Mutating a nanobody against a lipoprotein

Target sequence: MKFNKLAVIFLTLSLCGCSKDYNIEPNKLPIAYIGKEYNQTLKITGGRVIPQSFEVKDNFPSDMNISIEPIDQNEADAYNNLKISGVPKHKGTFTINIYASFYAGGDDKLNKTYEFVVKE

Starting nanobody sequence: QVQLQESGGGLVQPGGSLRLSCAASGSISNGYLVGWYRQAPGKQREPVAISLSPLVSLYAEPVKGRFTISRDNAQNKVYLQMNSLKPEDTAVYYCWLKRGVSPSMSWGQGTQVTVSS

Co-folded model of the target and the binder:
């Protein structure tokens, strides 16, 4: 019992050294509606995104009419401030995977999967 | 897929200058990311410079103030002007291009830069 507390304290000190977290807001995307304008900002925090490391993968149909892009490409932190926008053409539940690496982040990455729900 | 070919590498003395060129097989639009990586012997490939847009460029700390990236949209070329070269700049330099948020990058074949007495 007493040695377990010392081991836990030692492990938590090691974990504190690795506690820097990259995050993306919002945690969940608002529901979208067919034919209605959608506009949602995304903000990545914890570090500055390496622009060439930033990737978006989705399972949208080719005519979905939803894009993800920087709000302002002319900013040094352009890939920390993004928007999802457009007028969706298909109902259903889709996925958007966002991957990013960070300056001075070592091996730490952001890998976020959103559900993108489109209702009638 | 856009193909990329670097040129302009060579042997240069410390303090010297080189201008690298990267020729693209297709148009480079304003929304493309273009840049340079380098790989020294025994090291991982590391970023050097990136053009986010015609207005914004970013540089790795070791090259700030010495290297300048530029674009020539009329000729579909990207350049890296390298001044005040140091032995630690010795590497193979790779041009790359990425279309916005797409997961795929195009890479050139690389050009050797050697900085030595």
């Amino acid at each position: 019992m007493k040695f377990n507390k010392l081991a836990v304290i030692f492990l938590t000190l090691s974990l504190c050294g690795c506690s820097k977290d990259y995050n993306i807001e919002p945690n969940k995307l608002p529901i979208a509606y067919i034919g209605k304008e959608y506009n949602q900002t995304l903000k990545i925090t914890g570090g500055r995104v390496i622009p060439q490391s930033f990737e978006v993968k989705d399972n949208f149909p080719s005519d979905m009419n939803i894009s993800i892009e920087p709000i302002d490409q002319n900013e040094a932190d352009a890939y920390n401030n993004l928007k999802i926008s457009g007028v969706p053409k298909h109902k259903g539940t889709f996925t958007i995977n966002i991957y990013a690496s960070f300056y001075a982040g070592g091996d730490d990455k952001l890998n976020k999967t959103y559900e993108f729900v489109v209702k009638e | 897929q856009v193909q990329l070919q670097e040129s302009g590498g060579g042997l240069v003395q410390p303090g010297g200058s080189l201008r690298l060129s990267c020729a693209a097989s297709g148009s480079i639009s304003n929304g493309y990311l273009v840049g340079w990586y380098r790989q020294a012997p025994g090291k991982q490939r590391e970023p050097v410079a990136i053009s986010l847009s015609p207005l914004v460029s970013l540089y790795a700390e070791p090259v700030k103030g010495r290297f300048t990236i530029s674009r020539d949209n009329a000729q579909n070329k990207v350049y890296l002007q390298m001044n005040s070269l140091k032995p630690e700049d010795t590497a193979v330099y790779y041009c790359w291009l990425k279309r916005g948020v797409s997961p795929s990058m195009s890479w050139g074949q690389g050009t050797q830069v050697t900085v030595s007495s």

The site on this lipoprotein spans helical P51 and Q52, strand residues E55, V56, D58 and I68, and loop residues I50, F54, Q73 to A76, Y79 and Y103. The nanobody meets it with its three binding loops, CDR1 to CDR3, and framework Y37. All structures and outcomes here are computed, and none comes from an assay.

Below, residues belong to the nanobody unless marked as the target's, and numbering runs sequentially along each chain, with no antibody scheme. Each design mutates the reference, the best design so far, and is compared with it.

1. Is the L33Y, L55V design expected to keep, gain or lose binding? It is likely to lose a great deal. In the reference, L33 in CDR1 rests against target P51 and Y79, and L55 in CDR2 against target N74. Tyrosine may crowd the first spot, but the design cannot be placed reliably, so neither mutation can be singled out.

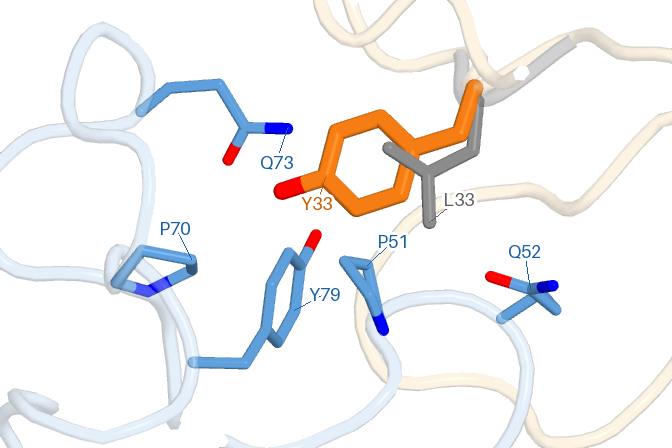
L33Y overlaid on the earlier pose near target P51 and Y79, with the old side chain gray, the new orange and the target's residues blue. Only one of the repeated predictions is pictured each time, with dashes for its possible hydrogen bonds; the text counts only contacts that most of the models share.

2. Could you tell me whether K98R with P103I improves affinity? No, predicted affinity drops sharply. In CDR3, K98 lies against target Q52 and hydrogen-bonds to the backbone of target F54, while P103 touches target E55 and K57. Arginine keeps the charge with a broader tip, and isoleucine frees the backbone, but no dependable pose emerges to show which matters.

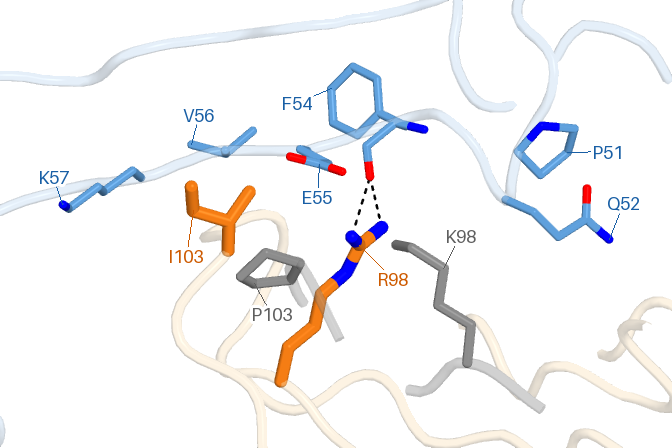
K98R and P103I near target Q52, F54, E55 and K57.

3. Does P103S with M105L do anything to binding? Yes, it strengthens predicted binding, and this design becomes the reference. In CDR3, serine gives up proline's contacts with target E55 and K57, and leucine, like methionine, only grazes target Q52. Hydrogen bonds appear from G31's backbone to target Q73 and from S102 to the backbone of target V56, suggesting that the loops settle differently.

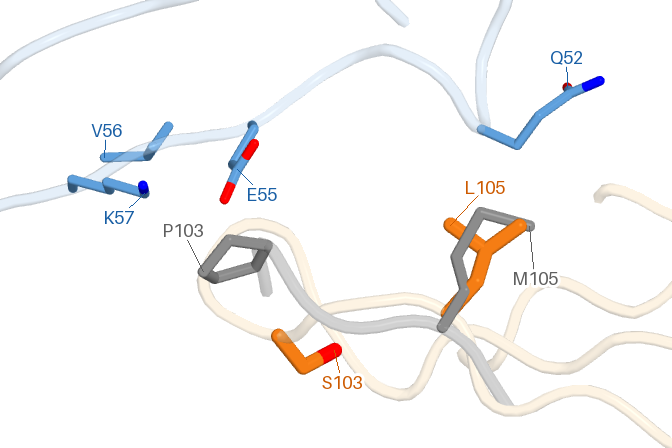
P103S and M105L beside target Q52, E55, V56 and K57.

4. With G31I and L55Y, does the binder become less sticky? Yes, less sticky in the model. Position 31 in CDR1 loses its backbone hydrogen bond to target Q73, and tyrosine only skims target N74, where L55 sat closely. Glycine may allow a backbone shape that isoleucine resists, though either mutation could be responsible.

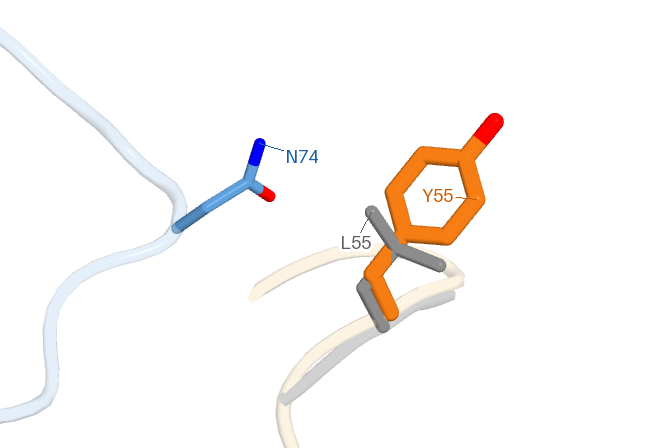
L55Y beside target N74.

5. Do G31A and S53D leave binding unchanged? No, predicted binding goes far down, with no trustworthy pose. G31 and CDR2's S53 had hydrogen-bonded to target Q73 and N74, respectively. Alanine restricts the backbone, while aspartate lacks serine's hydrogen-bond donor and brings negative charge near target E75; either might unsettle this patch.

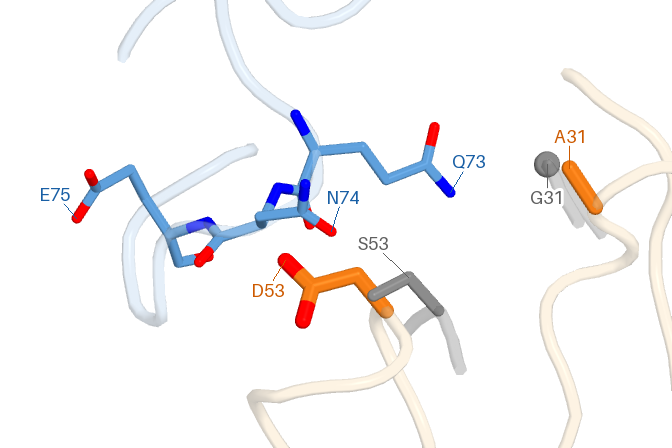
G31A and S53D overlaid on the earlier pose near target Q73, N74 and E75.

6. Is the L52W, S102V design a poorer binder than the reference? Yes, it is predicted to be much poorer, and its placement is uncertain. L52 in CDR2 had touched target P51 and bonded through its backbone to target Q73. Tryptophan may be too large there, and valine lacks the hydroxyl that linked S102 to the backbone of target V56.

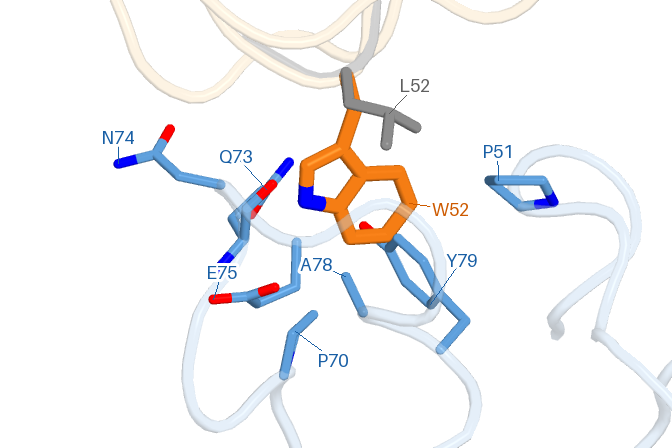
L52W overlaid on the earlier pose near target P51, Q73 and Y79.

7. Should L105S be expected to keep, gain or lose binding? It is likely to lose binding. Leucine only brushed target Q52, yet with serine both Y37 and K98 lose contact with that glutamine, Y37's hydrogen bond included, although L58 reaches target P51. Leucine's nonpolar bulk may support the residues around target Q52.

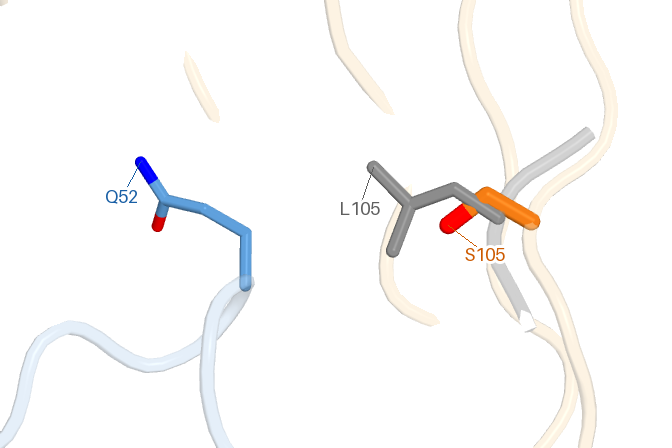
L105S near target Q52.

8. Do L52T and L55I improve affinity? No, computed affinity drops. Threonine keeps the contact with target P51 and the backbone bond to target Q73, and isoleucine still meets target N74. The contacts do not explain this loss.

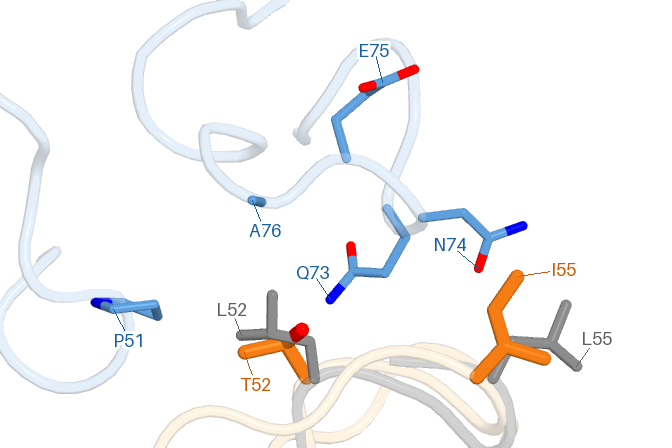
L52T and L55I near target P51, Q73 and N74.

9. Does S102K affect binding at all? Yes, it strengthens modelled binding and is carried into the new reference. Serine's hydrogen bond to the backbone of target V56 gives way to a lysine that lies along that valine and forms a salt bridge with target D58. A long carbon chain with a positive tip seems well matched to these nonpolar and acidic neighbours.

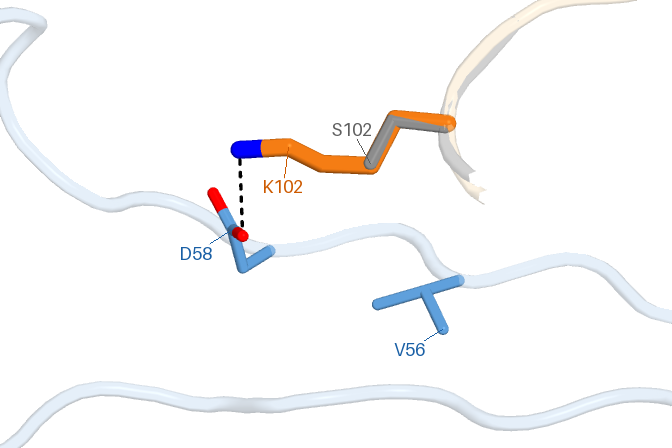
S102K beside target V56 and D58.

10. With I50V and V56A, is the binder less sticky? No, it is predicted to be stickier, and both CDR2 mutations join the reference. V50 only grazes target P51, Q52 and Y103, where isoleucine pressed on the proline, and A56 keeps the contact with target N74. L58 now reaches target P51, so trimming may let the loop sit closer, though the two effects cannot be separated.

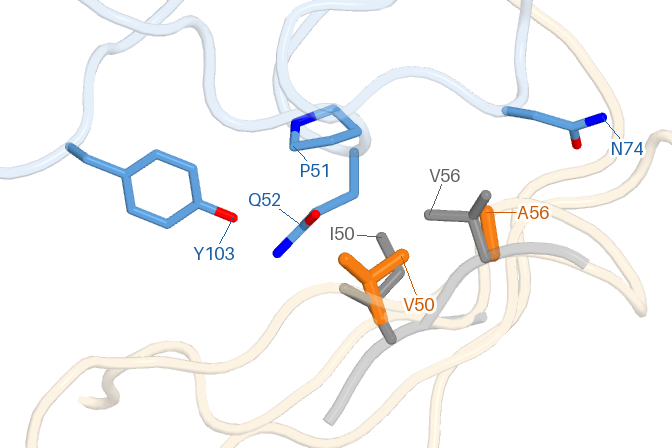
I50V and V56A near target P51, Q52, N74 and Y103.

11. Do L33I and L105Q leave binding as it is? No, expected binding falls steeply. I33 keeps target P51 but loses target Y79, and Q105 lets go of target Q52, which L105 touches in the reference. The hydrogen bonds from G31 and Y37 also vanish, as does K98's contact with target Q52, despite some gains in CDR2. This echoes L105S, although L33I may contribute.

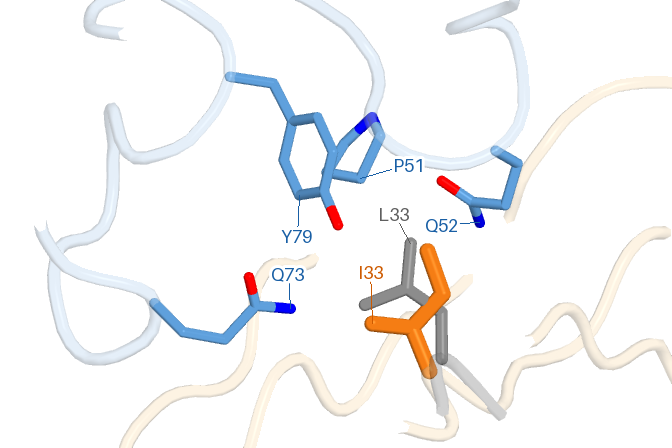
L33I near target P51, Q52 and Y79.

12. Is the L52I design a poorer binder than the reference? No, it is predicted to be about equivalent, and the reference stays. Isoleucine retains leucine's contacts and also lies against target Q73, A76 and Y79. A similar nonpolar side chain appears tolerated, but more contacts need not mean a better design.

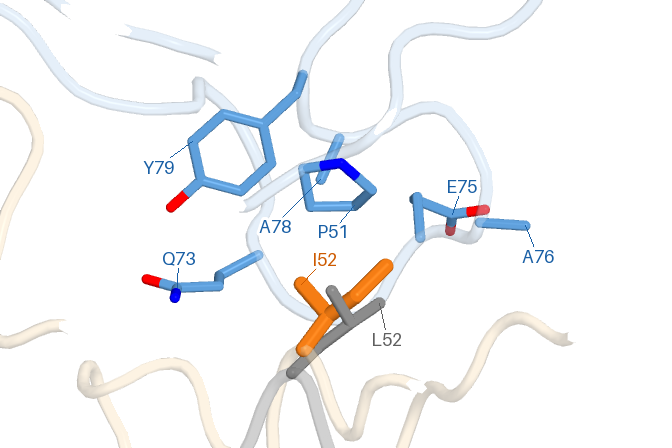
L52I among target P51, Q73, A76 and Y79.

13. Would L52K with A56I keep, gain or lose binding? It is likely to lose heavily. Lysine leaves target P51 and hydrogen-bonds to the backbone of target Q73 and E75, while I56 still meets target N74. G31 and S53 lose their hydrogen bonds, and L105 parts from target Q52. Charge at 52 or bulk at 56 may displace the loops.

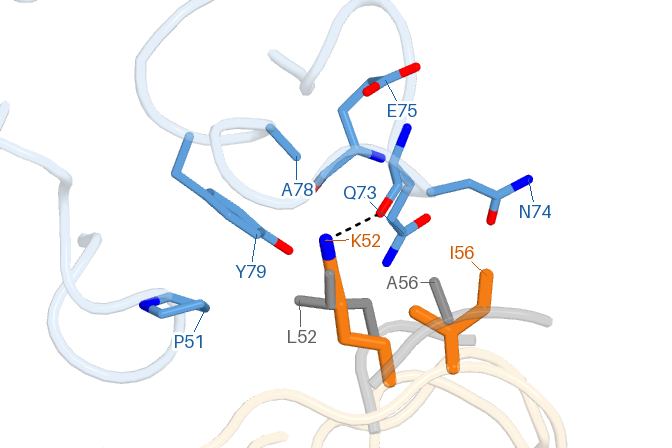
L52K and A56I near target P51, Q73, N74 and E75.

14. Can V50I with K102G improve affinity? No, predicted affinity drops a long way. The restored isoleucine presses on target P51 and Q52, but glycine loses the salt bridge to target D58 and hardly reaches target V56. Removing lysine plausibly costs much, given its earlier benefit, though the extra bulk at 50 may also count.

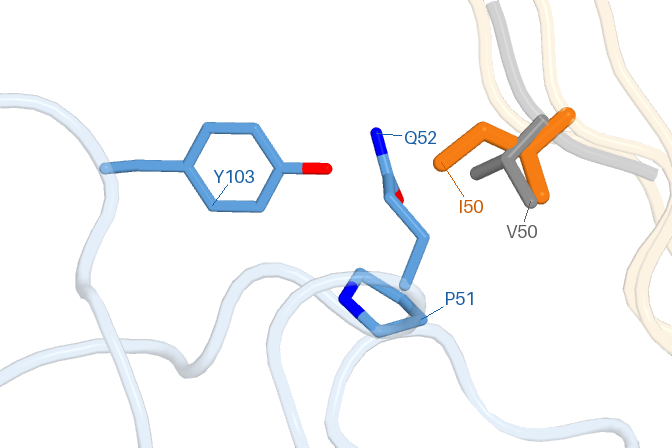
V50I near target P51, Q52 and Y103.

15. Does K98Y make any difference to binding? Yes, it greatly weakens predicted binding and leaves no credible pose. Lysine had lain against target Q52, and a rigid, uncharged ring apparently cannot replace that slender, flexible side chain.

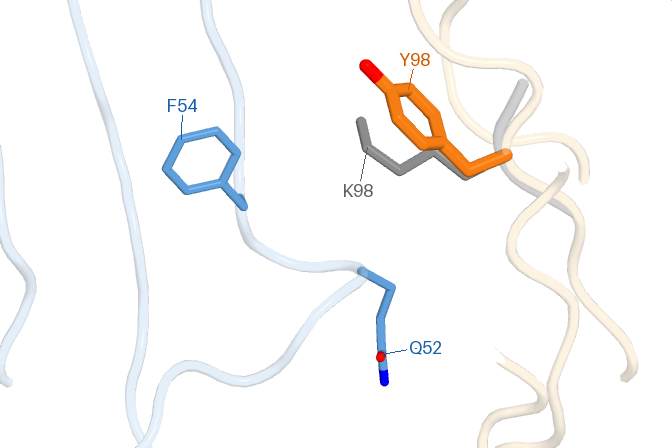
K98Y overlaid on the earlier pose near target Q52 and F54.

16. With L58I and L105R, does the binder become less sticky? Yes, it is expected to be less sticky. In CDR2, I58 keeps target P51 and A76 and adds target Y103, while R105 still touches target Q52. The contacts offer no explanation, though the result fits a preference for a nonpolar residue at 105.

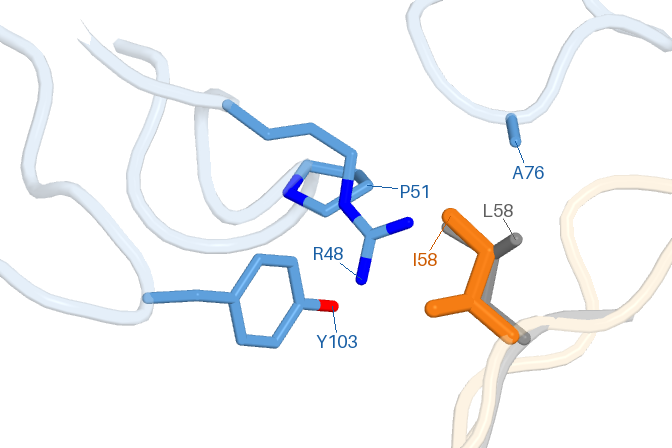
L58I near target P51, A76 and Y103.

17. Is binding unchanged by L33G and L52Q? No, computed binding plunges, and the model finds no convincing arrangement. Both leucines had covered target P51, with L33 also meeting target Y79. Removing one side chain and making the other polar probably strips that nonpolar cover.

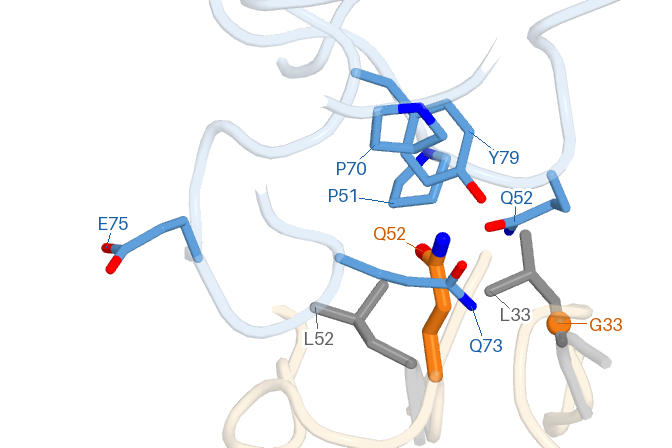
L33G and L52Q overlaid on the earlier pose near target P51, Q73 and Y79.

18. Is the S53L, V101L design poorer than the reference? Yes, far poorer by prediction. L53 cannot make serine's hydrogen bond to target N74, and the backbone bonds from G31 and L52 to target Q73 disappear. In CDR3, L101 keeps valine's contacts with target F54 and V56, backbone bond included, and adds target Y79. The lost bonds suggest S53L is the costlier mutation, but it is not tested alone.

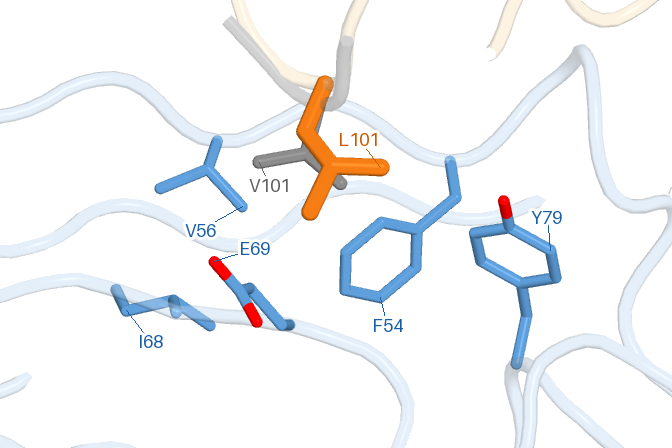
V101L near target F54, V56 and Y79.

19. Is A56Y with K98H expected to keep, gain or lose binding? It is likely to lose a lot, and the pose is unreliable. Rings replace the small alanine beside target N74 and the flexible lysine against target Q52. Either could fit badly, and K98Y alone has a similar effect.

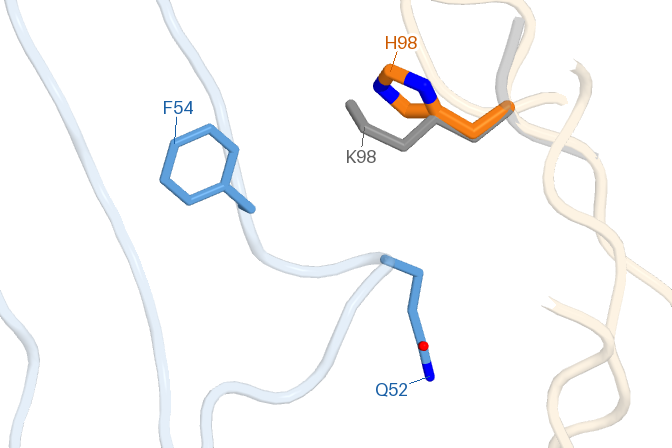
K98H overlaid on the earlier pose near target Q52 and F54.

The best overall is design 10, which carries I50V, V56A, S102K, P103S and M105L. It is predicted to bind far better than the start, with a confidently modelled interface.

Its sequence: QVQLQESGGGLVQPGGSLRLSCAASGSISNGYLVGWYRQAPGKQREPVAVSLSPLASLYAEPVKGRFTISRDNAQNKVYLQMNSLKPEDTAVYYCWLKRGVKSSLSWGQGTQVTVSS

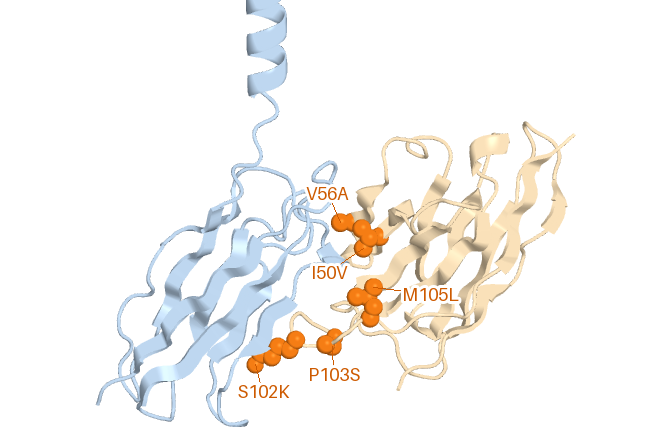
The whole final complex, with the target pale blue, the binder pale orange and side chains that differ from the start as orange spheres.

What does this target want from a binder? The predictions favor medium-sized nonpolar side chains around target P51: leucine at 33 and 58, and leucine or isoleucine at 52. Around target Q52 they favor keeping Y37, W96 and K98, supported by leucine at 105. At the target's strand, V101 supplies nonpolar contact and a backbone hydrogen bond, while lysine at 102 reaches target D58, the only gain traced to a single mutation. Along the target's Q73 and N74 loop, they favor G31 and S53 with their hydrogen bonds intact.

The smaller V50 and A56 are favored as a pair, as are S103 and L105. The predictions argue against tyrosine at 98 and serine at 105. Less certainly, because the mutations come in pairs, they also disfavor other replacements at those two positions, bulky or polar residues at 52, large ones at 56, and changes to G31, L33, S53 or L55.